# Reading a nanobody interface against a DUF4783 domain-containing protein

The target was a DUF4783 domain-containing protein from Bacteroidota, and the binder was a nanobody of 123 residues. The structures were computed models, and whether a change helped or hurt binding was likewise a computational prediction that no experiment has checked. Whether any of these designs really binds is unknown.

Target sequence: MLKKKLWVVLLSVMSISLSAQSFEKALEQVKVGFVGGNYAVISDLFSESVDLTVLKTDGIYSKAQAKGVLKSFFENEKPKSFQLKHQGSSKDGTVYAIGLYESVRKSYRVYALFKSKDGIYTVVQLQIEEDL

Starting nanobody: QVQLVESGGGLAKPGGSLRLSCVATGTISEINIRGWYRQAPGKDRELVAEITSDGNIDYADSVKGRFTISRDDAKNAVYLQMSDLKSEDTAVYYCNILDVIITPGRLRPTNYWGQGTRVTVSS

Backbone model:
Amino acid sequence: MLKKKLWVVLLSVMSISLSAQSFEKALEQVKVGFVGGNYAVISDLFSESVDLTVLKTDGIYSKAQAKGVLKSFFENEKPKSFQLKHQGSSKDGTVYAIGLYESVRKSYRVYALFKSKDGIYTVVQLQIEEDL
Amino acid sequence: QVQLVESGGGLAKPGGSLRLSCVATGTISEINIRGWYRQAPGKDRELVAEITSDGNIDYADSVKGRFTISRDDAKNAVYLQMSDLKSEDTAVYYCNILDVIITPGRLRPTNYWGQGTRVTVSS
């Protein structure tokens, strides 16, 4: 009886750890991308369609279109720093991250919404807005 | 809609203390970031302190060790305890709540701002 309960606890802990590691890897990729102004690293995480808001650009874009929008953003807003402020999951199982991107010119709030498919996390929404 | 009501500003002498309060009317979602910004005459608005719903806190370097931010979710409130006040702390202080609503497939952030409360530090 004790061994069965310990086994169930170990499986539960292992499952939680694996999910956290998968999201943690996707989140680290977002962080590395923003720190370096590397739009390709970020866009590799995009779903085939992404809800993208980058300053005045707002709409549903293909992965390739969204990559181009990010390229233009980083060309105009060279990176200085990126700090992850908040992350978690919502009640419907959606996973999110909120960060602060500092360019050499301005500060921006960054919002990323993730969806899991077959253990792979993709960004389905990215929003970048001025932090007033 | 959500309205933020600041209080606790006023006149202080150098070395003195003030406690700012901000209370929100209406409903704030589970995910939110609450903070205080300030704007001195002729300067840009700057972040003073912020606190996330899971308790992560960030301070401007100029106020570290002197100011303490806290929140009370039951009262929809955020507070700034200001100690060892200096003349450079003179500014209008603004409460901010960044409210993050998540529905399936969509994240919608909304910023709420107070009208500001003046803090003056002078001899």
């Amino acid at each position: 009886m004790l061994k069965k309960k310990l086994w169930v606890v170990l499986l539960s802990v292992m499952s939680i750890s694996l999910s956290a590691q998968s999201f943690e890897k996707a989140l680290e990729q977002v962080k590395v991308g923003f720190v370096g102004g590397n739009y390709a690293v970020i866009s590799d995480l995009f779903s085939e369609s992404v809800d993208l808001t980058v300053l005045k650009t707002d709409g549903i874009y293909s992965k390739a279109q969204a990559k181009g929008v990010l390229k233009s953003f980083f060309e105009n807003e060279k990176p200085k720093s990126f700090q992850l402020k908040h992350q978690g999951s919502s009640k419907d199982g959606t996973v999110y991250a909120i960060g602060l991107y500092e360019s050499v010119r301005k500060s921006y709030r960054v919002y990323a919404l993730f969806k899991s498919k077959d253990g792979i996390y993709t960004v389905v929404q990215l929003q970048i807005e001025e932090d007033l | 809609q959500v309205q933020l009501v600041e209080s606790g500003g006023g006149l202080a002498k150098p070395g003195g203390s003030l406690r700012l309060s901000c209370v929100a009317t209406g409903t704030i979602s589970e995910i939110n970031i609450r903070g205080w910004y300030r704007q001195a005459p002729g300067k840009d608005r700057e972040l003073v302190a912020e606190i996330t719903s899971d308790g992560n806190i960030d301070y401007a370097d100029s106020v570290k060790g002197r100011f303490t931010i806290s929140r009370d979710d039951a009262k929809n409130a955020v507070y700034l305890q200001m100690s060892d006040l200096k003349s450079e702390d003179t500014a209008v202080y603004y409460c901010n709540i960044l409210d993050v609503i998540i529905t399936p497939g969509r994240l919608r952030p909304t910023n709420y701002w107070g009208q500001g409360t003046r803090v003056t530090v002078s001899s």

Both chains are numbered sequentially as shown, so the nanobody numbers do not follow an antibody scheme.

In the starting model, the nanobody lay across strands of the target. From CDR1, Ile31 packed against the target's Tyr96. In CDR2, Glu50 formed salt bridges with the target's Lys85 and Arg109, Asp58 formed another with Lys85, and Ser53 hydrogen-bonded to His86, which Asp54 also touched. CDR3 supplied nonpolar contacts through Leu98, Ile102, Leu107 and Pro109, plus a salt bridge from Arg106 to the target's Asp51. Framework Trp113 rested on the target's Leu132. This design was the first template; each variant was built on the template of the moment and compared with it.

## CDR3 around residues 102 and 111

The first variant carried two CDR3 substitutions, I102S and G105A. Together they were predicted to be severely damaging, so the template stayed unchanged. Ile102 had packed against the target's Ser90 and Tyr96, whereas Ser102 made only slight contact with Ser90 and Asp92. Gly105 had brushed Leu113 and Gln125, and Ala105 kept no steady contact. Ile31 also lost Tyr96, despite a new hydrogen bond from Asn32 to Tyr96 and a salt bridge from Arg106 to the target's Asp58. A small, polar serine probably filled the nonpolar site poorly.

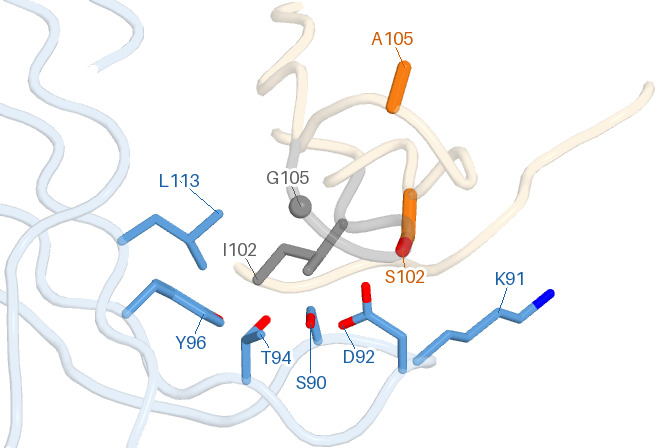
Close-up of I102S and G105A, with old side chains gray, new ones orange and the target's Ser90, Lys91, Asp92, Thr94, Tyr96 and Leu113 blue. In every panel, a dashed line is a polar contact in that particular model; a bond that most other predictions lack is treated as absent in the text.

The next variant paired I102Y with N111H, near the end of CDR3. The modelled interaction got stronger, and this pair became the new template. Tyr102 packed against the target's Ser90, Asp92 and Leu113 and hydrogen-bonded to Asp92, in place of isoleucine's contacts with Ser90 and Tyr96. Asn111 had only grazed Glu129; His111 hydrogen-bonded to it. Leu107 gave up its packing on Tyr111. The added polar contacts may have contributed, but the two substitutions cannot be separated.

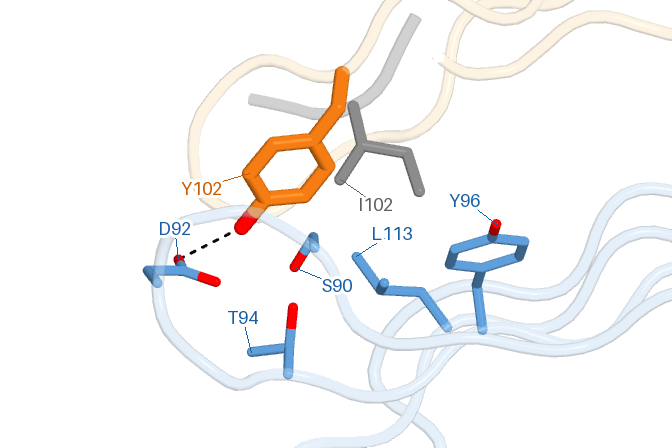
Close-up of I102Y beside the target's Ser90, Asp92, Thr94, Tyr96 and Leu113.

## The centre of CDR3 and the edge of CDR2

L107Q and H111K came next, both in CDR3. The variant was predicted to be highly damaging, and the template was kept. In that template, Leu107 packed on the target's Tyr96 and Leu113 while its backbone hydrogen-bonded to Gln125, and His111 hydrogen-bonded to Glu129. The model of the variant was too uncertain to show what replaced those contacts. Placing a polar glutamine among nonpolar neighbours may have been costly.

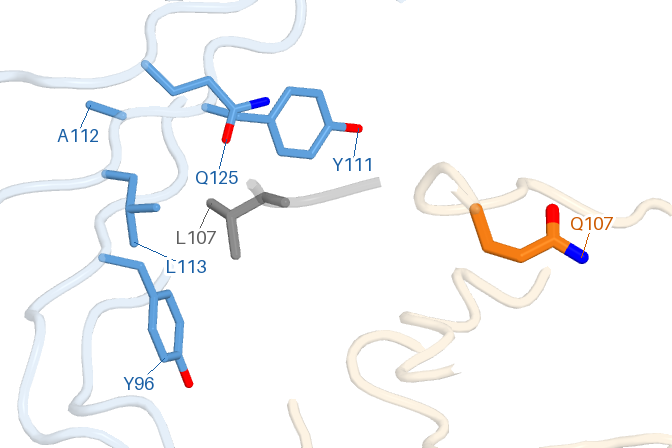
Close-up of L107Q laid onto the earlier design's pose, near the target's Tyr96, Tyr111, Ala112, Leu113 and Gln125.

Another variant joined D54F in CDR2 to R106G in CDR3. Its modelled interaction was much weaker, and the template did not change. Phe54 still packed on the target's His86, as Asp54 had. Arg106, however, had formed a salt bridge with Asp51, while Gly106 only skimmed Leu113 and Gln125. New packing by Ser53 on His86 and by Val100 on Ile98 did not offset the damage. Loss of the arginine's charge is a plausible cause, since glycine has no side chain with which to pair with an aspartate.

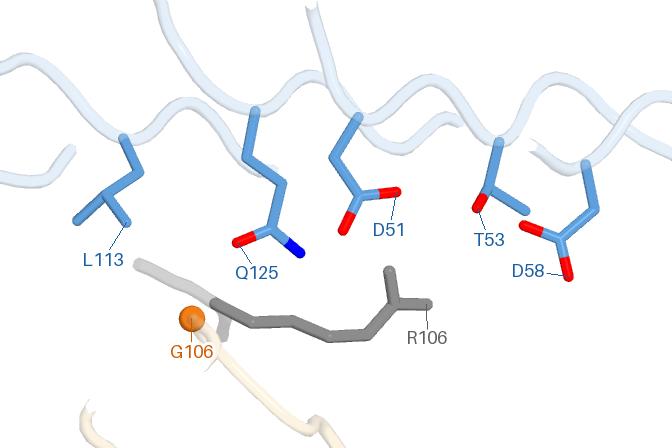
Close-up of R106G, with the target's Asp51, Thr53, Asp58, Leu113 and Gln125.

V100S and Y102L then changed two CDR3 residues at once. The pair was predicted to be damaging, though less drastically than the variant before it, and the template held. Residue 100 touched the target's Ile98 and Tyr111 only lightly, before and after. Tyr102 lost its packing on Ser90, Asp92 and Leu113 and its hydrogen bond to Asp92; Leu102 made only glancing contacts with Ser90, Thr94, Tyr96 and Leu113. Leu107 exchanged packing on Leu113 for packing on Tyr111. Leucine cannot form a side-chain hydrogen bond, which may account for part of the loss.

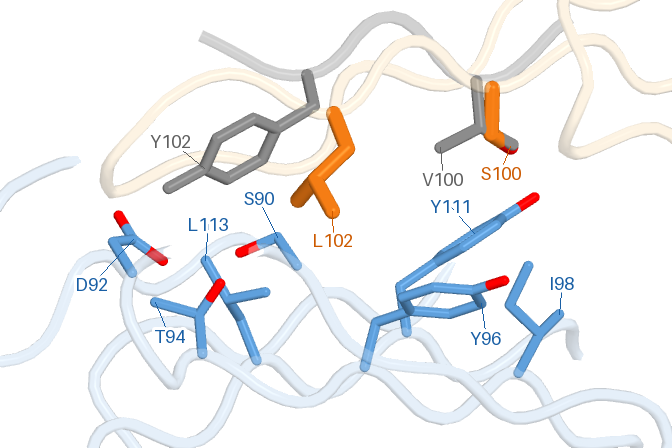
Close-up of V100S and Y102L, with the target's Ser90, Asp92, Thr94, Tyr96, Ile98, Tyr111 and Leu113.

## From CDR1 across the CDR3 core

I33F in CDR1 was combined with L107F in CDR3. This was predicted to be very damaging, and the template remained. Ile33 had made light contact with the target's Ile98 and Arg109; Leu107 had packed on Tyr96 and Leu113, with its backbone bonded to Gln125. The new arrangement could not be modelled with confidence. The larger aromatic rings may have been hard to fit, but that cannot be read from an uncertain model.

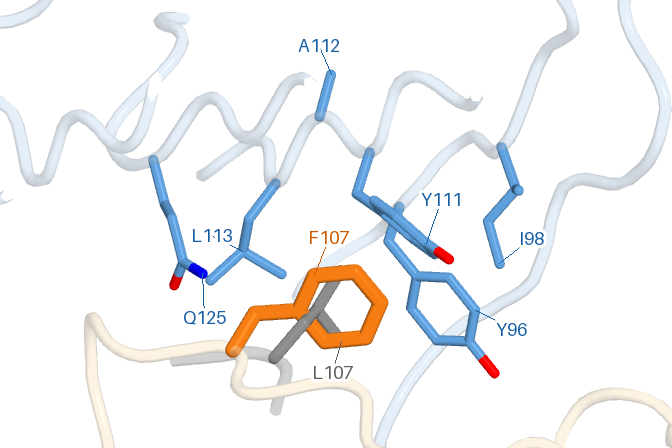
Close-up of L107F near the target's Tyr96, Ile98, Tyr111, Ala112, Leu113 and Gln125.

R106S and L107N altered two neighbours in CDR3. The modelled interaction weakened greatly, so the same template went forward. Arg106 had held its salt bridge to the target's Asp51, and Leu107 its nonpolar packing on Tyr96 and Leu113. No reliable contacts could be assigned to Ser106 or Asn107. One substitution removed a positive charge and the other a nonpolar side chain, and either loss could have mattered.

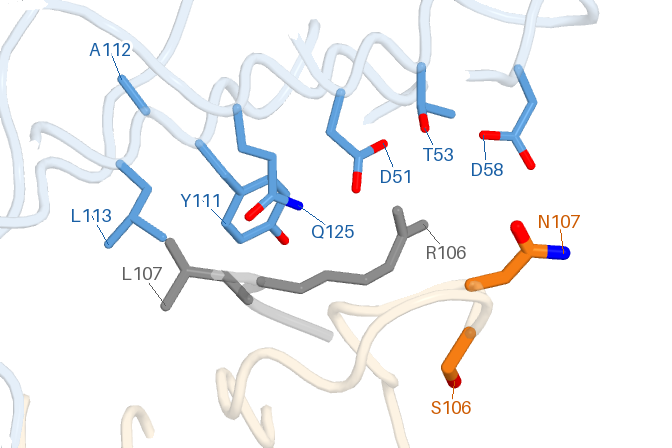
Close-up of R106S and L107N laid onto the earlier design's pose, near the target's Asp51, Thr53, Asp58, Tyr111, Ala112, Leu113 and Gln125.

In the following variant, R106Y accompanied P109I, also in CDR3. It was predicted to be severely damaging and was not carried forward. Tyr106 had no steady contact in place of the salt bridge to the target's Asp51. Ile109 packed on Tyr111 and Gln127 just as Pro109 had. The binder's pose shifted: Glu30 reached Lys91, Ile31 reached Ser90 and Glu50 hydrogen-bonded to His86, while Asp54 left His86, Tyr102 left Ser90 and Leu107 left Tyr96. The missing arginine charge may have contributed to the result.

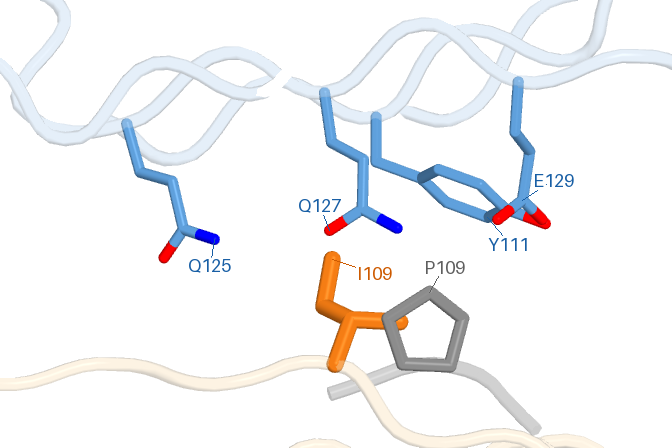
Close-up of P109I, with the target's Tyr111, Gln125, Gln127 and Glu129.

D58E in CDR2 was tried with G105S in CDR3. The prediction was again strongly unfavourable, and the template stood. Glu58 kept the salt bridge to the target's Lys85, and Ser105, like Gly105, only brushed Leu113 and Gln125. Val100 even packed on Ile98, and Tyr102 hydrogen-bonded to Ser90. These contacts do not explain the result.

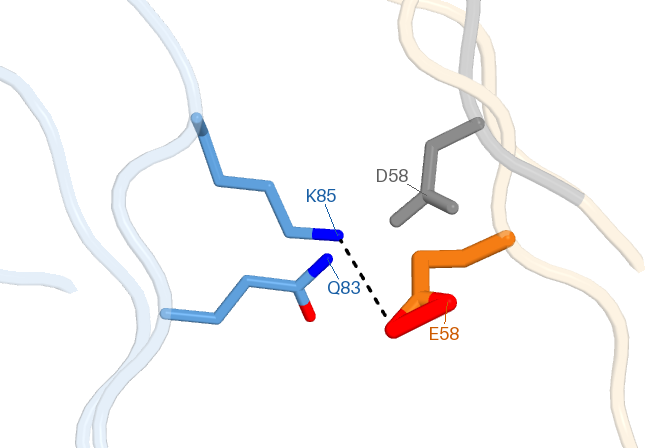
Close-up of D58E beside the target's Gln83 and Lys85.

## CDR1, CDR2 and the far end of CDR3

I31Y in CDR1 and H111Y in CDR3 formed the next pair. The modelled interaction became weaker, a plain loss rather than a large one, and the template was retained. Ile31 had packed on the target's Tyr96; Tyr31 packed on His86 and Ile98 instead. His111 had hydrogen-bonded to Glu129, while Tyr111 of the binder packed on Leu132. Val100 gained packing on Ile98, and Asp54 lost His86. Giving up the polar contact with Glu129 may have been part of the cost.

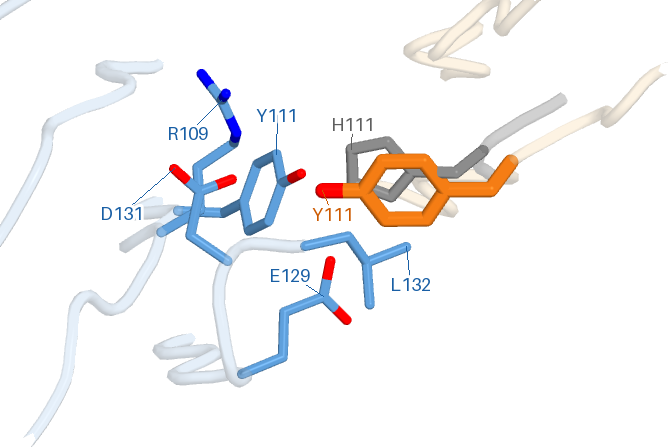
Close-up of H111Y near the target's Arg109, Tyr111, Glu129, Asp131 and Leu132.

I31L and P109R were introduced together, one in CDR1 and one in CDR3. They were predicted to be very damaging, leaving the template as it was. Ile31 had packed on the target's Tyr96, and Pro109 on Tyr111 and Gln127. The variant's contacts could not be modelled reliably. Arginine is much larger than proline and charged, so it may have suited this site poorly.

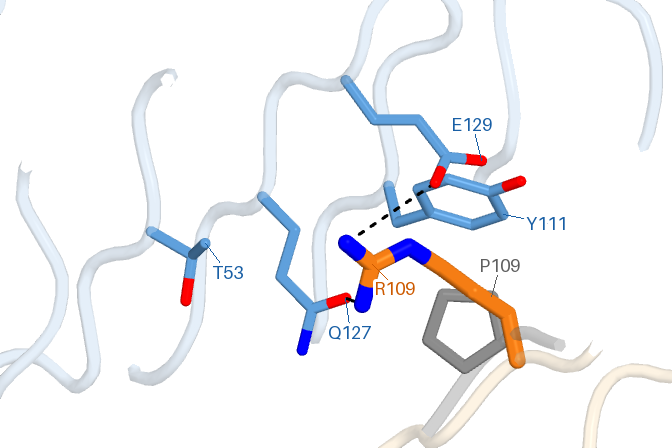
Close-up of P109R, with the target's Thr53, Tyr111, Gln127 and Glu129.

N56L and D58E both fell in CDR2. The variant was predicted to be severely damaging, and the template was not replaced. Asn56 had touched the target's His86 lightly; Leu56 touched Lys85 just as lightly. Glu58 preserved the salt bridge to Lys85. With the main contact intact, the contacts offer no clear reason for so large a loss.

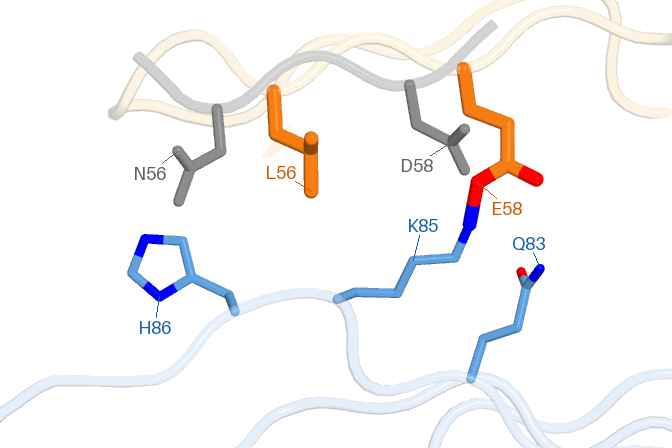
Close-up of N56L and D58E beside the target's Gln83, Lys85 and His86.

I33L in CDR1 was joined to G105T in CDR3. Its modelled interaction was far weaker, so the template stayed. Leu33 actually packed on the target's Ile98, where Ile33 had made only light contact with Ile98 and Arg109. Thr105 kept the slight contacts of Gly105 with Leu113 and Gln125. Elsewhere, Asn32 hydrogen-bonded to Tyr96 while Ile31 lost it, and Tyr102 exchanged Asp92 and Leu113 for Tyr96 and a hydrogen bond to the backbone of Ser89. The loss of established contacts may have outweighed the gains.

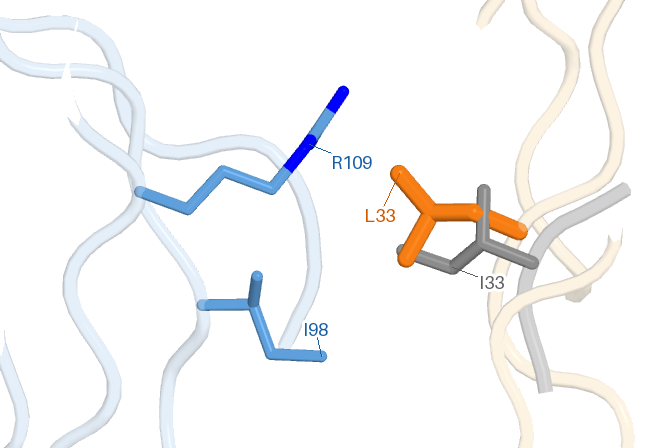
Close-up of I33L near the target's Ile98 and Arg109.

## CDR3 and its support from CDR1 and CDR2

Y102I restored the original isoleucine and was paired with R108F, also in CDR3. The pair was predicted to be advantageous and became the template, with His111 retained. Ile102 packed on the target's Tyr96, giving up tyrosine's contacts with Ser90, Asp92 and Leu113. Neither Arg108 nor Phe108 touched the target steadily. Val100 gained Ile98, and Leu107 moved from Tyr96 to Tyr111. The contacts do not settle which substitution helped.

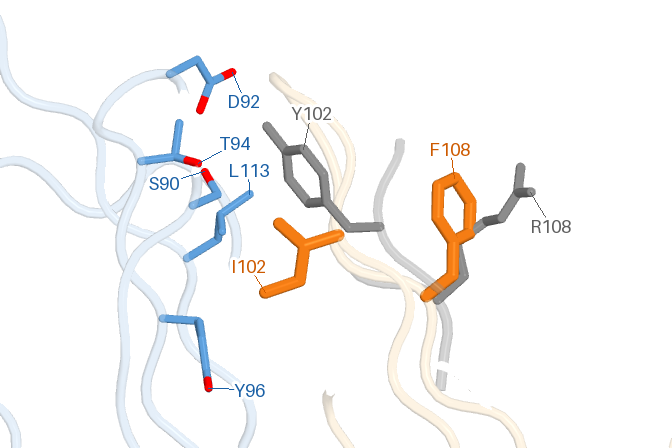
Close-up of Y102I and R108F, with the target's Ser90, Asp92, Thr94, Tyr96 and Leu113.

S53D in CDR2 and L107F in CDR3 were tested on this new template. They were predicted to be highly damaging and were dropped. Asp53 kept serine's hydrogen bond to the target's His86 and also packed on it, though Asp54 lost that residue. Phe107 retained the backbone hydrogen bond to Gln125 and packed on Tyr96, Tyr111, Ala112 and Leu113, where Leu107 had packed on Tyr111 and Gln125. Arg106 added a salt bridge to the target's Asp58 and packing on Gln125. More contact did not mean a better prediction, and the contacts leave the reason open.

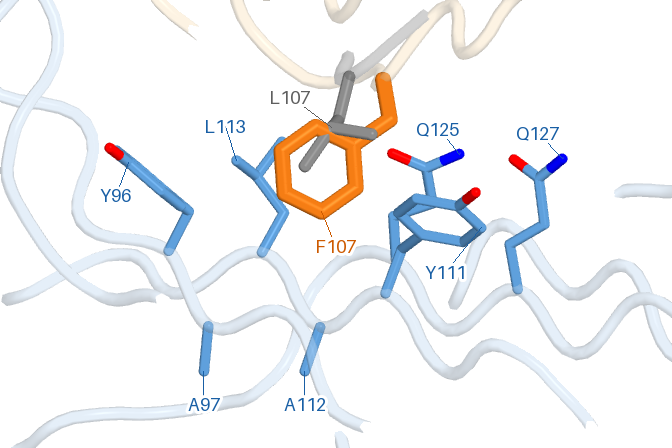
Close-up of L107F near the target's Tyr96, Ala97, Tyr111, Ala112, Leu113, Gln125 and Gln127.

R106Y appeared again, now with P109L in CDR3. The modelled interaction weakened severely, and the template was unchanged. Arg106 had paired with the target's Asp51, and Pro109 had packed on Tyr111 and Gln127. Neither new side chain could be placed with confidence. An uncharged tyrosine could not restore the salt bridge, a likely part of the problem.

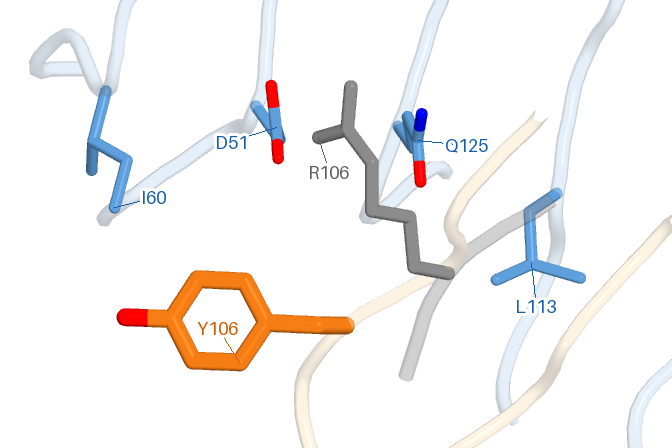
Close-up of R106Y, with the target's Asp51, Ile60, Leu113 and Gln125.

I31F in CDR1 accompanied S53M in CDR2. Together they were predicted to be damaging, to a plain rather than large degree, and the template stayed in place. Phe31 still packed on the target's Tyr96. Ser53 had hydrogen-bonded to His86, but Met53 had no steady contact. The nonpolar methionine probably could not replace serine's polar interaction.

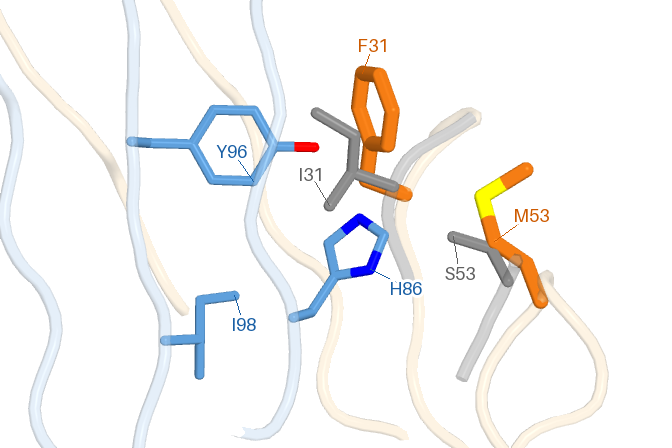
Close-up of I31F and S53M beside the target's His86, Tyr96 and Ile98.

I57P in CDR2 and P104G in CDR3 made up another variant. It was predicted to be advantageous and became the template. Residue 57 had no steady target contact before or after, and Pro104's slight contacts with Asp92, Thr94 and Lys115 disappeared with Gly104. Elsewhere, framework Tyr37 packed on the target's Asp131, Ile102 on Leu113 and Arg106 on Asp51, while Val100 lost Ile98. Proline is rigid and glycine flexible, so an indirect effect on loop shape is possible.

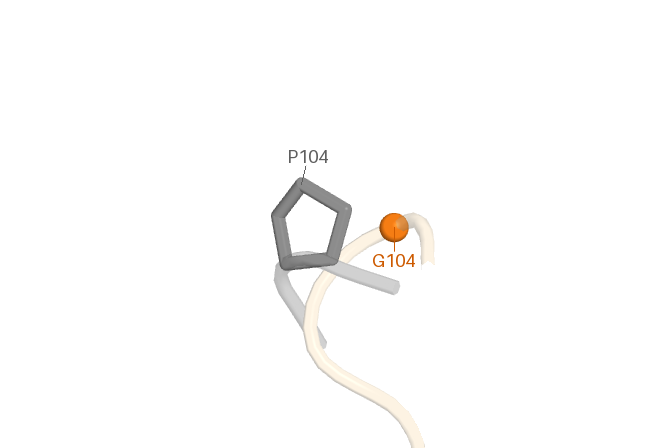
Close-up of P104G, with the old binder laid onto the new pose and no target residue close enough to be drawn.

## The resulting interface

The best design overall was this I57P and P104G variant, which also carried R108F and N111H. It was predicted to bind far better than the starting nanobody, and its interface was modelled with confidence.

Best nanobody: QVQLVESGGGLAKPGGSLRLSCVATGTISEINIRGWYRQAPGKDRELVAEITSDGNPDYADSVKGRFTISRDDAKNAVYLQMSDLKSEDTAVYYCNILDVIITGGRLFPTHYWGQGTRVTVSS

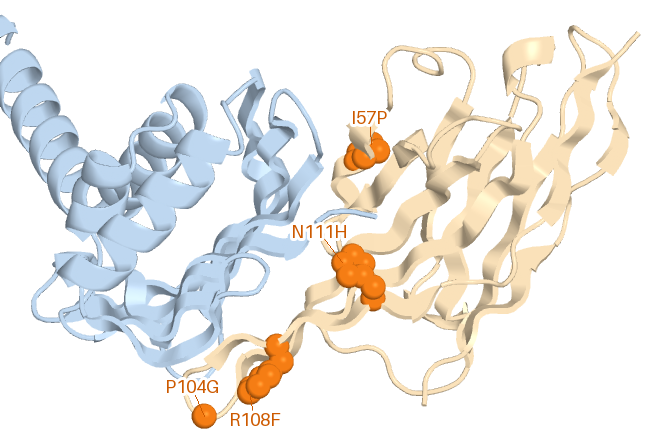
The whole complex, with the target pale blue, the binder pale orange and the side chains that differ from the start shown as orange spheres.

## What this target wants from a binder

No substitution was tested alone, so these lessons are what the predictions favor, not isolated effects. The clearest pattern was at CDR3 residue 106: arginine paired with the target's Asp51, and every variant with glycine, serine or tyrosine there fared much worse. Leu107 was similar. Glutamine, asparagine and phenylalanine all accompanied large losses, so a moderate nonpolar side chain is favored over a polar or aromatic one.

Pro109, against the target's Tyr111 and Gln127, is best kept; isoleucine, leucine and arginine all appeared in much weaker variants. Gly105 also deserves caution, since alanine, serine and threonine did no better. At residue 102, isoleucine and tyrosine both appeared in improved designs, while serine and leucine did not. Histidine at 111 is favored for its hydrogen bond to Glu129, with lysine and tyrosine less promising.

In CDR2, the predictions favor keeping Asp58 opposite Lys85, because even glutamate went with large losses, and keeping Ser53 opposite His86. In CDR1, Ile31 and Ile33 are the safer choices near Tyr96 and Ile98. Positions with little direct contact, such as 57, 104 and 108, are worth exploring: changes there accompanied predicted gains. Above all, preserving a contact, or adding more, did not guarantee a better prediction.